# Antibody Fv substitutions at the interface with a VapC family toxin

The starting design was an antibody Fv modelled against a type II toxin-antitoxin system VapC family toxin from the Terrabacteria group. All structures and effects on binding were computed, not measured.

Target: MSKWVLDASALLVLLNREPGSDKVEEALAKGASVTAVNLSEVVAKLNDAGMPEQAIRQALGALPMTVVDFDEDLAYRAGLLRQATRGAGLSLGDRACLALAQRTGVAALTADRGWTTLKVNVSVRAVR

Starting design: VH: EVQLVESGGGLVQPGGSLRLSCAASGFTLSNRLIHWVRQAPGKGLEWVAYIYPSRSSTDYADSVKGRFTISADTSKNTAYLQMNSLRAEDTAVYYCARDSSKAPDVILLGLAYWGQGTLVTVSS VL: DIQMTQSPSSLSASVGDRVTITCRASQDILFFLAWYQQKPGKAPKLLIYSASILESGVPSRFSGSGSGTDFTLTISSLQPEDFATYYCQQGGGYRITFGQGTKVEIK

Predicted structure:
């Protein structure tokens, strides 16, 4: 099992080579997971940018990460996180990331610094 | 249709100043990473600077840092390269360029759109 | 800055030849590399991005491979219009750098 769970924004930091991408590389090297929901968000952004499916699969497939299905257990966890994250405006994808981090007991890595102030039982780190 | 058009090149004496423009059409410049790249006669490509207006981010190659300033005017959809303290080695064709991405929050790695270039000659 | 070194600096080839150009990065850049073709008096033309992905409209005789520090551009069967100078470019971060170029000349 991975040492990190990435949200879509963290993956985009790496793919865009933004400041903080070295942190995402380190997380991948130590073992990182991403939910299928967050993967779908990244796929959509790359496709909207003009990348065809084959290129998207090639680029994302080159990343050493584990894609985790969004199963019934994660669905309950993500739904129950809504109360604790009320007012922060987190999407289903954001809560799916936090739910996986909660289930596995590892930290979530995100580009959204607003997550670091959330009152949740999940360790959160900003890519910076 | 995405287009970039450079202008403002010309002949200038060493120590002089010149401002290049990169007029953009077919996209909103403030949402994009825009590069200036130059090429001295008979030489290779050299990156000069970038601007990413919506991220308030700029940077410069060491060879021009302190002498060149990149900026953008969002109301005119235009980027500028202000070149001061010009030297003979700044003589080059200057291009502006951006990546192929159709989405402002994704940077695809490759400069698909280039202007025609504008020649700057620094000579005494 | 990441330095990009191309090999060879120039080469002579005949129509139909297989041509290989290499590019080495001074540090690991994963797959964040692009290849360009440039003809005299023209702006560079993007051929390949992300090391191996062909830009739209680029002929399939062009291919890119590699990751990490060592990258290759291959032209499987050289055509008359392929005589040009080729550049690699790393796209790490917002700062970019180019290789010094490889001139492909007719034999």
């Amino acid at each position: 099992m991975s040492k990190w769970v990435l949200d879509a924004s963290a993956l985009l930091v790496l793919l865009n080579r933004e400041p903080g991408s070295d942190k995402v590389e380190e997380a991948l090297a130590k073992g990182a997971s991403v939910t299928a929901v967050n993967l779908s968000e990244v796929v959509a952004k790359l496709n909207d940018a003009g990348m065809p499916e084959q290129a998207i699969r090639q680029a994302l497939g080159a990343l050493p990460m584990t894609v985790v299905d969004f199963d019934e257990d994660l669905a309950y966890r993500a739904g129950l996180l809504r109360q604790a994250t009320r007012g922060a405006g987190l999407s289903l994808g954001d809560r799916a990331c936090l739910a996986l981090a909660q289930r596995t007991g590892v930290a979530a890595l995100t580009a959204d610094r607003g997550w670091t102030t959330l009152k949740v039982n999940v360790s959160v780190r900003a890519v910076r | 249709e995405v287009q970039l058009v450079e202008s403002g090149g010309g002949l200038v004496q060493p120590g002089g100043s010149l401002r290049l423009s990169c007029a953009a059409s077919g996209f909103t410049l403030s949402n994009r990473l825009i590069h200036w790249v130059r090429q001295a006669p008979g030489k290779g490509l050299e990156w000069v600077a970038y601007i990413y207006p919506s991220r308030s981010s700029t940077d410069y190659a060491d060879s021009v840092k302190g002498r060149f300033t990149i900026s953008a005017d969002t109301s005119k959809n235009t980027a500028y390269l202000q070149m001061n303290s010009l030297r003979a080695e700044d003589t080059a064709v200057y291009y502006c360029a951006r990546d192929s991405s159709k989405a402002p929050d994704v940077i695809l790695l490759g400069l698909a759109y280039w202007g025609q270039g504008t020649l700057v000659t620094v000579s005494s | 800055d990441i330095q990009m070194t191309q090999s060879p600096s120039s080469l002579s080839a005949s129509v139909g030849d297989r041509v290989t150009i290499t590019c080495r990065a001074s540090q690991d850049i994963l797959f964040f590399l692009a290849w360009y073709q440039q003809k005299p008096g023209k702006a560079p033309k993007l051929l390949i991005y992300s090391a191996s992905i062909l830009e739209s409209g680029v002929p399939s005789r062009f291919s890119g491979s590699g990751s990490g520090t060592d990258f290759t551009l291959t032209i499987s069967s050289l055509q008359p219009e392929d005589f040009a100078t080729y550049y690699c470019q790393q796209g790490g971060g917002y700062r970019i750098t180019f290789g010094q170029g490889t001139k492909v000349e007719i034999k």

HC and LC mark the antibody's heavy and light chains, each numbered sequentially; residues without a chain label belong to the target.

CDR-H3 lay across N16, K45, A49 and M51. HC D105 formed a salt bridge with K45, and the backbones of HC D105 and HC I107 hydrogen-bonded to N16. HC K102 made a backbone-to-backbone hydrogen bond with A49, while HC R55 in CDR-H2 paired with E18. The light chain added packing, including LC F32 against L14, L15 and R17, and LC F31 against A59, A62 and L63.

## 1. HC S101V, LC I29L and LC I53L

HC S101 in CDR-H3 grazed A49, LC I29 in CDR-L1 had no consistent target contact, and LC I53 in CDR-L2 packed against helical A55. For binding to the target, the combination was predicted to be strongly detrimental. The variant could not be placed reliably, leaving no contacts to interpret and no way to separate the substitutions.

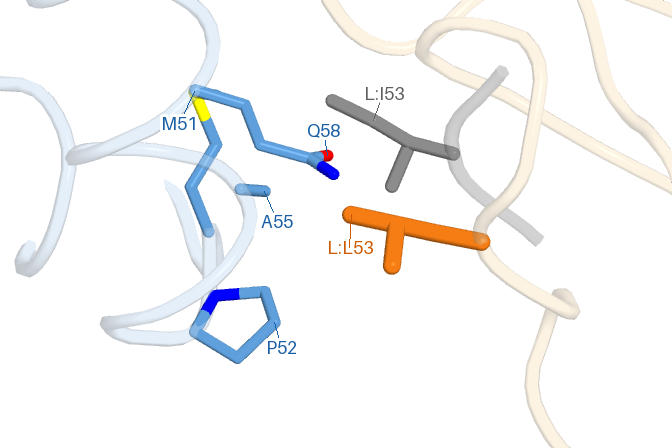
LC I53L is shown near M51, P52, A55 and Q58, with the old side chain gray, the new one orange and target residues blue. Only one of the repeated predictions is pictured each time, with dashes for its possible hydrogen bonds; the text goes by what most predictions agree on, which may be fewer bonds.

## 2. HC S101V, HC D105G and LC Y94T

HC S101 lightly touched A49, HC D105 bonded to N16 and K45, and LC Y94 in CDR-L3 rested on the loop residues E18 and P19. Modelled binding under these substitutions was severely impaired. Again, no dependable pose emerged. Removing a charge and an aromatic ring may have mattered, but the two designs so far also shared HC S101V.

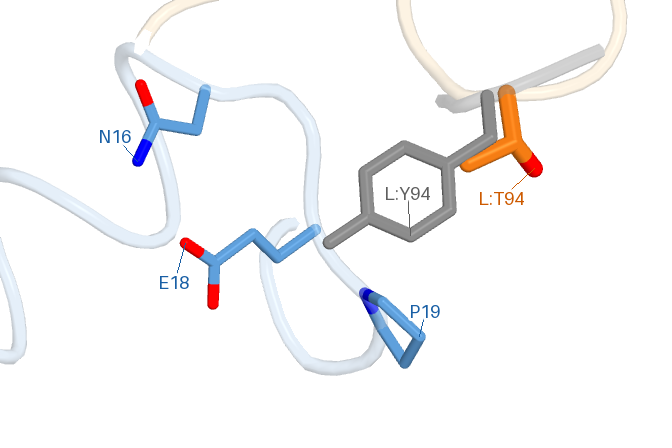
LC Y94T is shown near N16, E18 and P19, with the variant overlaid on the earlier design's pose.

## 3. HC V106I

HC V106 in CDR-H3 packed against K45 and A49 on a target helix. Of the starting design and this variant, neither was predicted to be the better binder. Isoleucine met the same two residues, suggesting that its extra carbon fitted but added little. The starting design was retained.

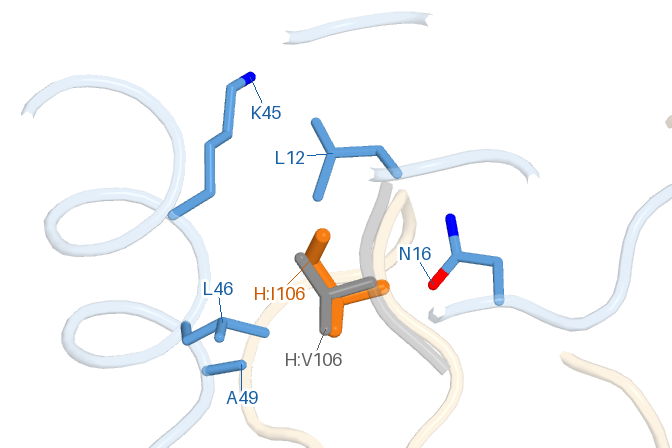
HC V106I is shown with L12, N16, K45, L46 and A49.

## 4. HC V106G

This substitution removed the side chain that lay against K45 and A49. The variant's affinity was estimated to be lower than that of the starting design. Glycine only brushed N16, HC D105 lost its bonds to N16 and K45, and HC L108 left M51. A branched hydrophobic residue here probably both covered the helix and steadied the surrounding loop.

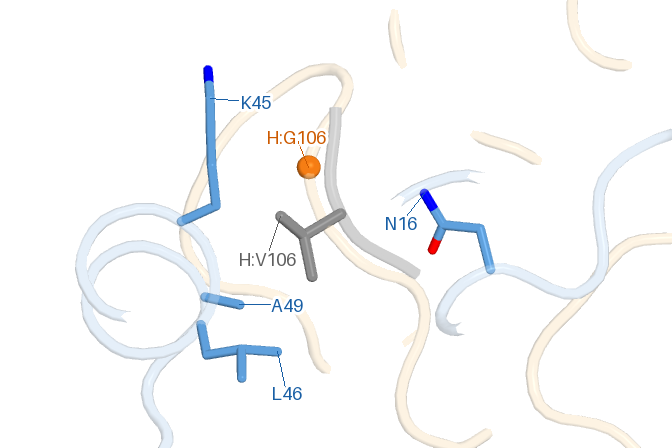
HC V106G is shown with N16, K45, L46 and A49.

## 5. HC S101V

HC S101, in marginal contact with A49, was now changed alone. The predicted effect on binding was strongly detrimental. Valine packed against A49, and CDR-H3 gained contacts with L15, L46 and M51, while HC A103 left A49 and LC L30 left E25. These exchanges did not explain so large a decline; β-branching may have disfavored the loop's bound shape. This substitution could have accounted for designs 1 and 2, so their other changes remained unresolved.

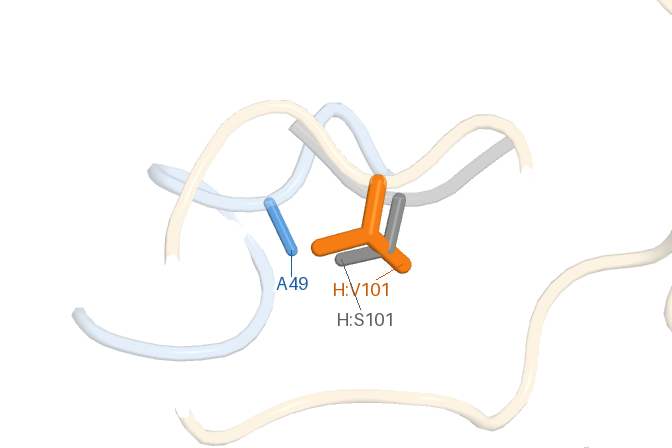
HC S101V is shown beside A49.

## 6. HC L108F

HC L108 in CDR-H3 packed against M51 alone. Computed binding under the substitution was improved. Phenylalanine reached L15, N16 and L46 as well as M51, while HC V106 gained L46 and HC L109 settled against A49 and M51. The broader ring appeared to fill this largely hydrophobic patch more completely. HC L108F was carried forward in the best design so far.

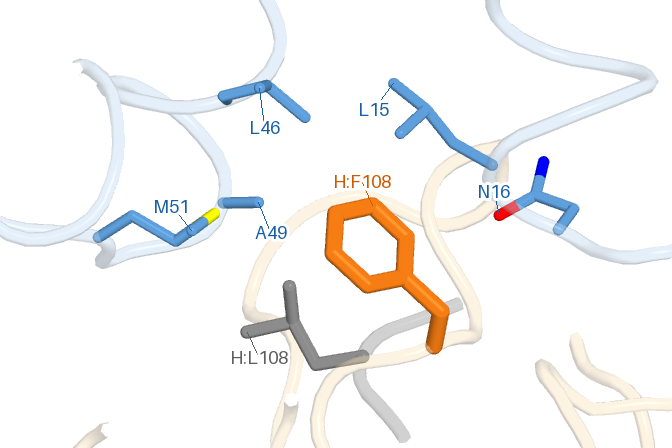
HC L108F is shown with L15, N16, L46, A49 and M51.

## 7. HC I107F, LC F32R and LC G93S

HC I107 packed against N16 and bonded to it through the backbone, LC F32 in CDR-L1 covered L15 and R17, and LC G93 in CDR-L3 skimmed N16. Of the two, the best design so far was predicted to bind far better than the variant.

HC F107 kept the N16 contacts, and LC S93 grazed R17. LC R32 hydrogen-bonded to the L15 backbone but brought a positive charge close to R17. The K45 salt bridge and HC V106's packing on K45 and L46 disappeared. Repulsion and a shifted CDR-H3 were plausible causes, although no substitution was isolated.

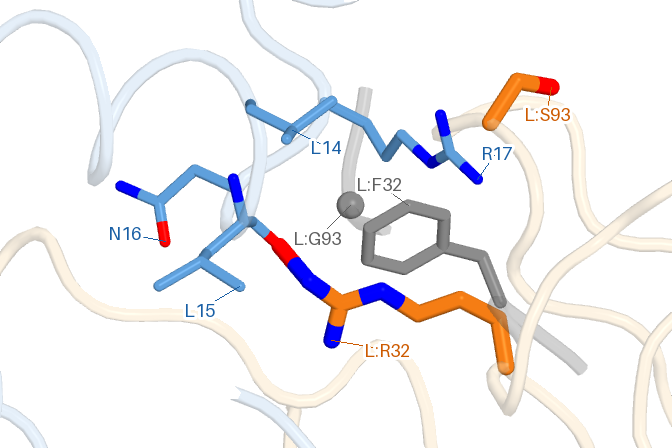
LC F32R and LC G93S are shown with L14, L15, N16 and R17.

## 8. LC L30R

In the best design so far, LC L30 in CDR-L1 made only glancing contact with L14. The variant's affinity was estimated to be lower than that design's. Arginine formed a salt bridge with helical E25, but HC F108 shifted from L15 and L46 toward A49 and G50, and HC V106 also lost L46. In this setting, the ion pair apparently did not repay the lost hydrophobic packing.

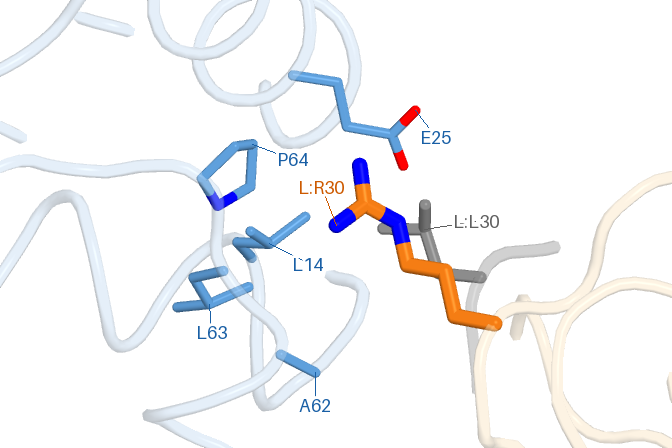
LC L30R is shown with L14, E25, A62, L63 and P64.

## 9. HC N31D, HC D105G and HC F108L

HC N31 in CDR-H1 had no persistent target contact, HC D105 engaged N16 and K45, and HC F108 lay against L15, N16, L46 and M51. For binding, the combination was predicted to be roughly neutral, and it was not adopted.

HC D31 remained clear of the target. HC G105 kept the backbone bond to N16 without the salt bridge, HC L108 retained only M51, and HC A103 gained D48. The contacts did not explain why these losses were tolerated, but neither the salt bridge nor the ring appeared indispensable in this combination.

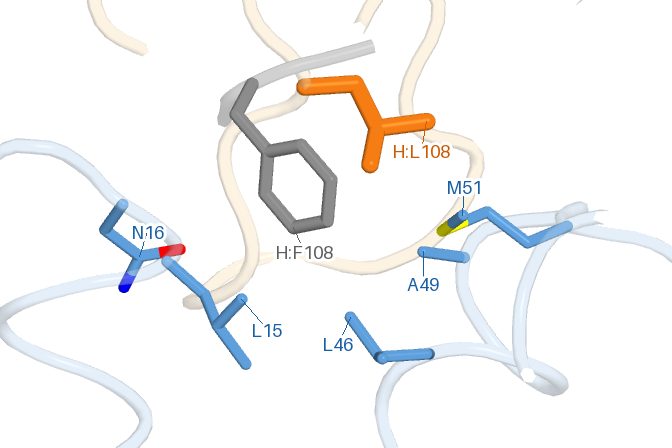
HC F108L is shown with L15, N16, L46, A49 and M51.

## 10. HC D105E

HC D105 paired with K45 through its carboxylate and with N16 through its backbone. Predicted binding under the substitution was essentially preserved. Glutamate maintained both interactions, although HC V106 lost contact with K45. The flexible lysine could probably accommodate either acid's length. Aspartate was kept.

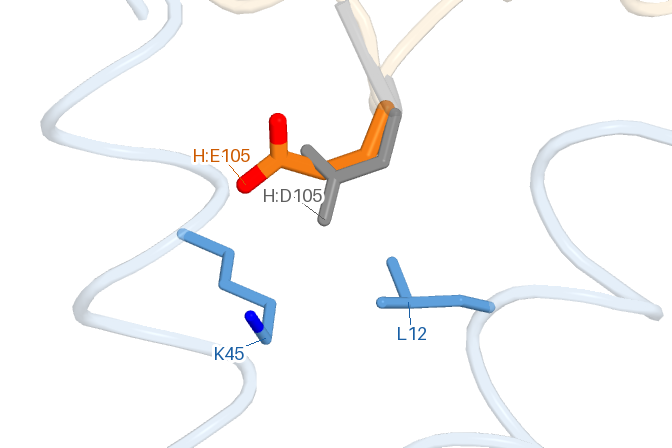
HC D105E is shown with L12 and K45.

## 11. HC S100R

HC S100, early in CDR-H3, made no sustained contact with the target. Between the variant and the best design so far, the latter was expected to be the better binder. Arginine just reached G50 and found no charged partner, while LC F31 lost L63. The long side chain may have crowded the loop.

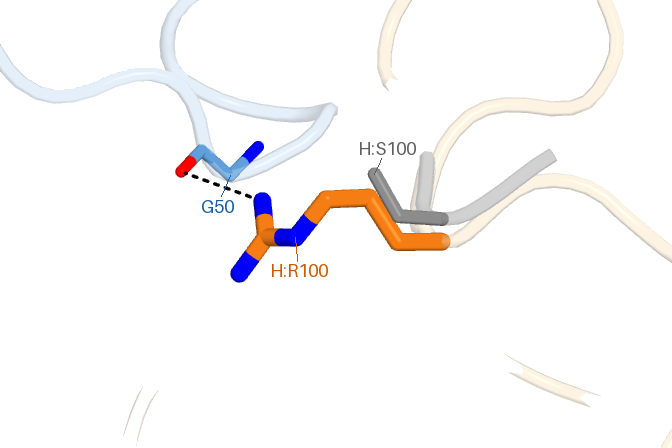
HC S100R is shown near G50.

## 12. HC V106I, LC I53G and LC G92L

HC V106 packed against K45, L46 and A49, LC I53 lay on A55, and LC G92 in CDR-L3 lightly touched L15, N16 and R17. The variant's affinity was estimated to fall below that of the best design so far.

HC I106 kept only A49, LC G53 grazed A55 and Q58, and LC L92 brushed R17. LC Y49 moved onto A55, but LC Y94 lost E18 and P19, and HC L109 lost A49. Because HC V106I alone had been neutral in the starting design, the light-chain changes were the likelier cause.

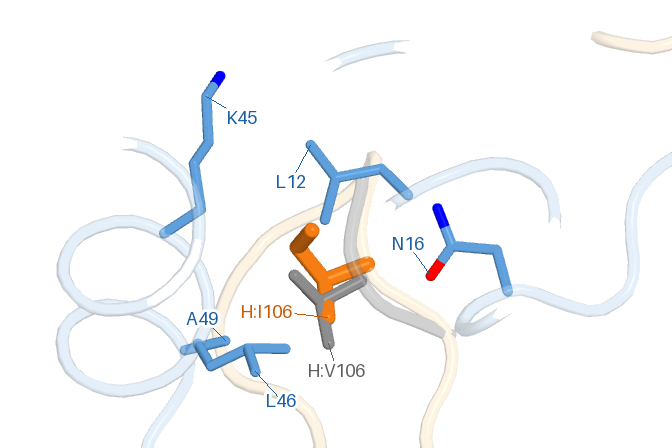
HC V106I is shown amid L12, N16, K45, L46 and A49.

## 13. HC S100A

This substitution removed the hydroxyl of HC S100, which had no steady partner on the target. It was predicted to be beneficial for binding. Alanine made no steady contact either, so contacts did not explain the gain. Taken with the arginine result, this suggested that a small nonpolar residue suited the loop's own structure. HC S100A joined HC L108F in the best design so far.

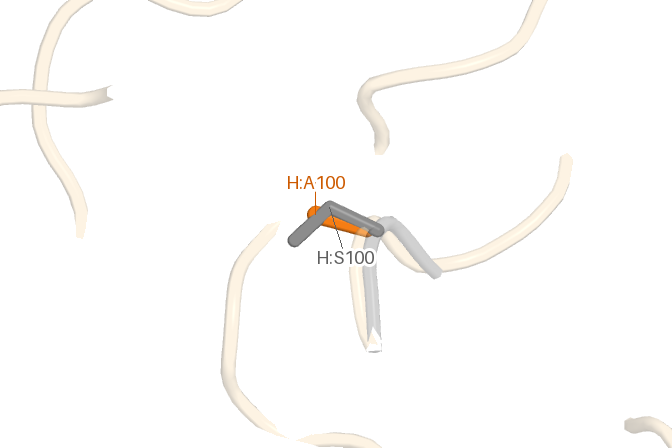
HC S100A is shown with no target residue near enough to be drawn.

## 14. LC L30R, LC G91R and LC G92D

LC L30 now packed against E25. In CDR-L3, LC G91 grazed R17, and LC G92 skimmed L15, N16 and R17. Modelled binding under these substitutions was improved, and all three were kept.

LC R30 formed a salt bridge with E25 while lying near the like-charged R17. LC R91 hydrogen-bonded to the N16 backbone, and LC D92 paired with R17. LC F31 lost A59 and A62, and LC F32 lost L15. Since LC L30R alone had been unfavorable in an earlier background, the gain probably depended on its context. LC D92 may have offset the nearby positive charges, but no substitution could be credited individually.

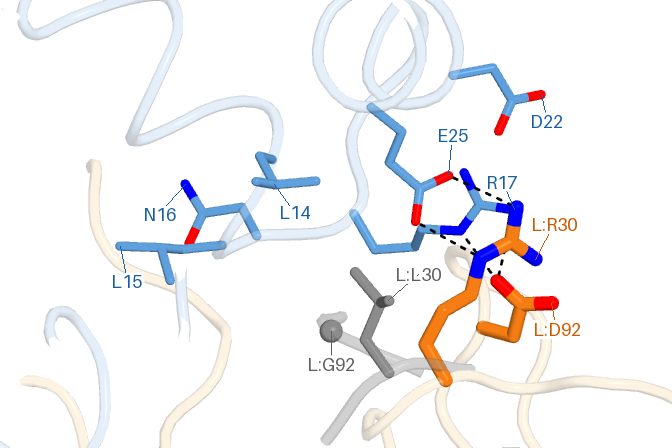
LC L30R and LC G92D are shown with L14, L15, N16, R17, D22 and E25.

## Final design and target preferences

Design 14 was the best overall, carrying HC S100A, HC L108F, LC L30R, LC G91R and LC G92D. It had a confidently modelled interface and was predicted to bind far better than the starting design.

Final design: VH: EVQLVESGGGLVQPGGSLRLSCAASGFTLSNRLIHWVRQAPGKGLEWVAYIYPSRSSTDYADSVKGRFTISADTSKNTAYLQMNSLRAEDTAVYYCARDASKAPDVIFLGLAYWGQGTLVTVSS VL: DIQMTQSPSSLSASVGDRVTITCRASQDIRFFLAWYQQKPGKAPKLLIYSASILESGVPSRFSGSGSGTDFTLTISSLQPEDFATYYCQQRDGYRITFGQGTKVEIK

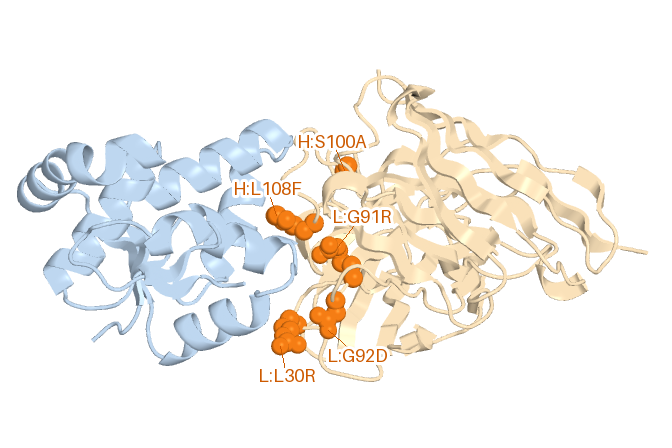
The whole final complex is shown with the target pale blue, the binder pale orange and side chains that differ from the start as orange spheres.

The predictions favored hydrophobic coverage of L15, L46, A49 and M51 by CDR-H3, with valine or isoleucine at HC 106 and preferably phenylalanine at HC 108. Backbone hydrogen bonds from HC 102 to A49 and from HC 105 and HC 107 to N16 accompanied that packing. HC 105 accepted either acid, and even glycine in one combination. Small residues suited the preceding loop positions: alanine at HC 100 and serine at HC 101.

Around N16, R17 and E25, the predictions favored arginines at LC 30 and LC 91 together with aspartate at LC 92. The final design also retained LC F32 on R17, LC Y94 on P19, LC I53 on the A55 helix and HC R55 opposite E18, although none was tested alone.

The predictions argued against valine at HC 101, arginine at HC 100, glycine at HC 106 and arginine at LC 30 on its own. Arginine at LC 32, facing R17, was suspect but never isolated.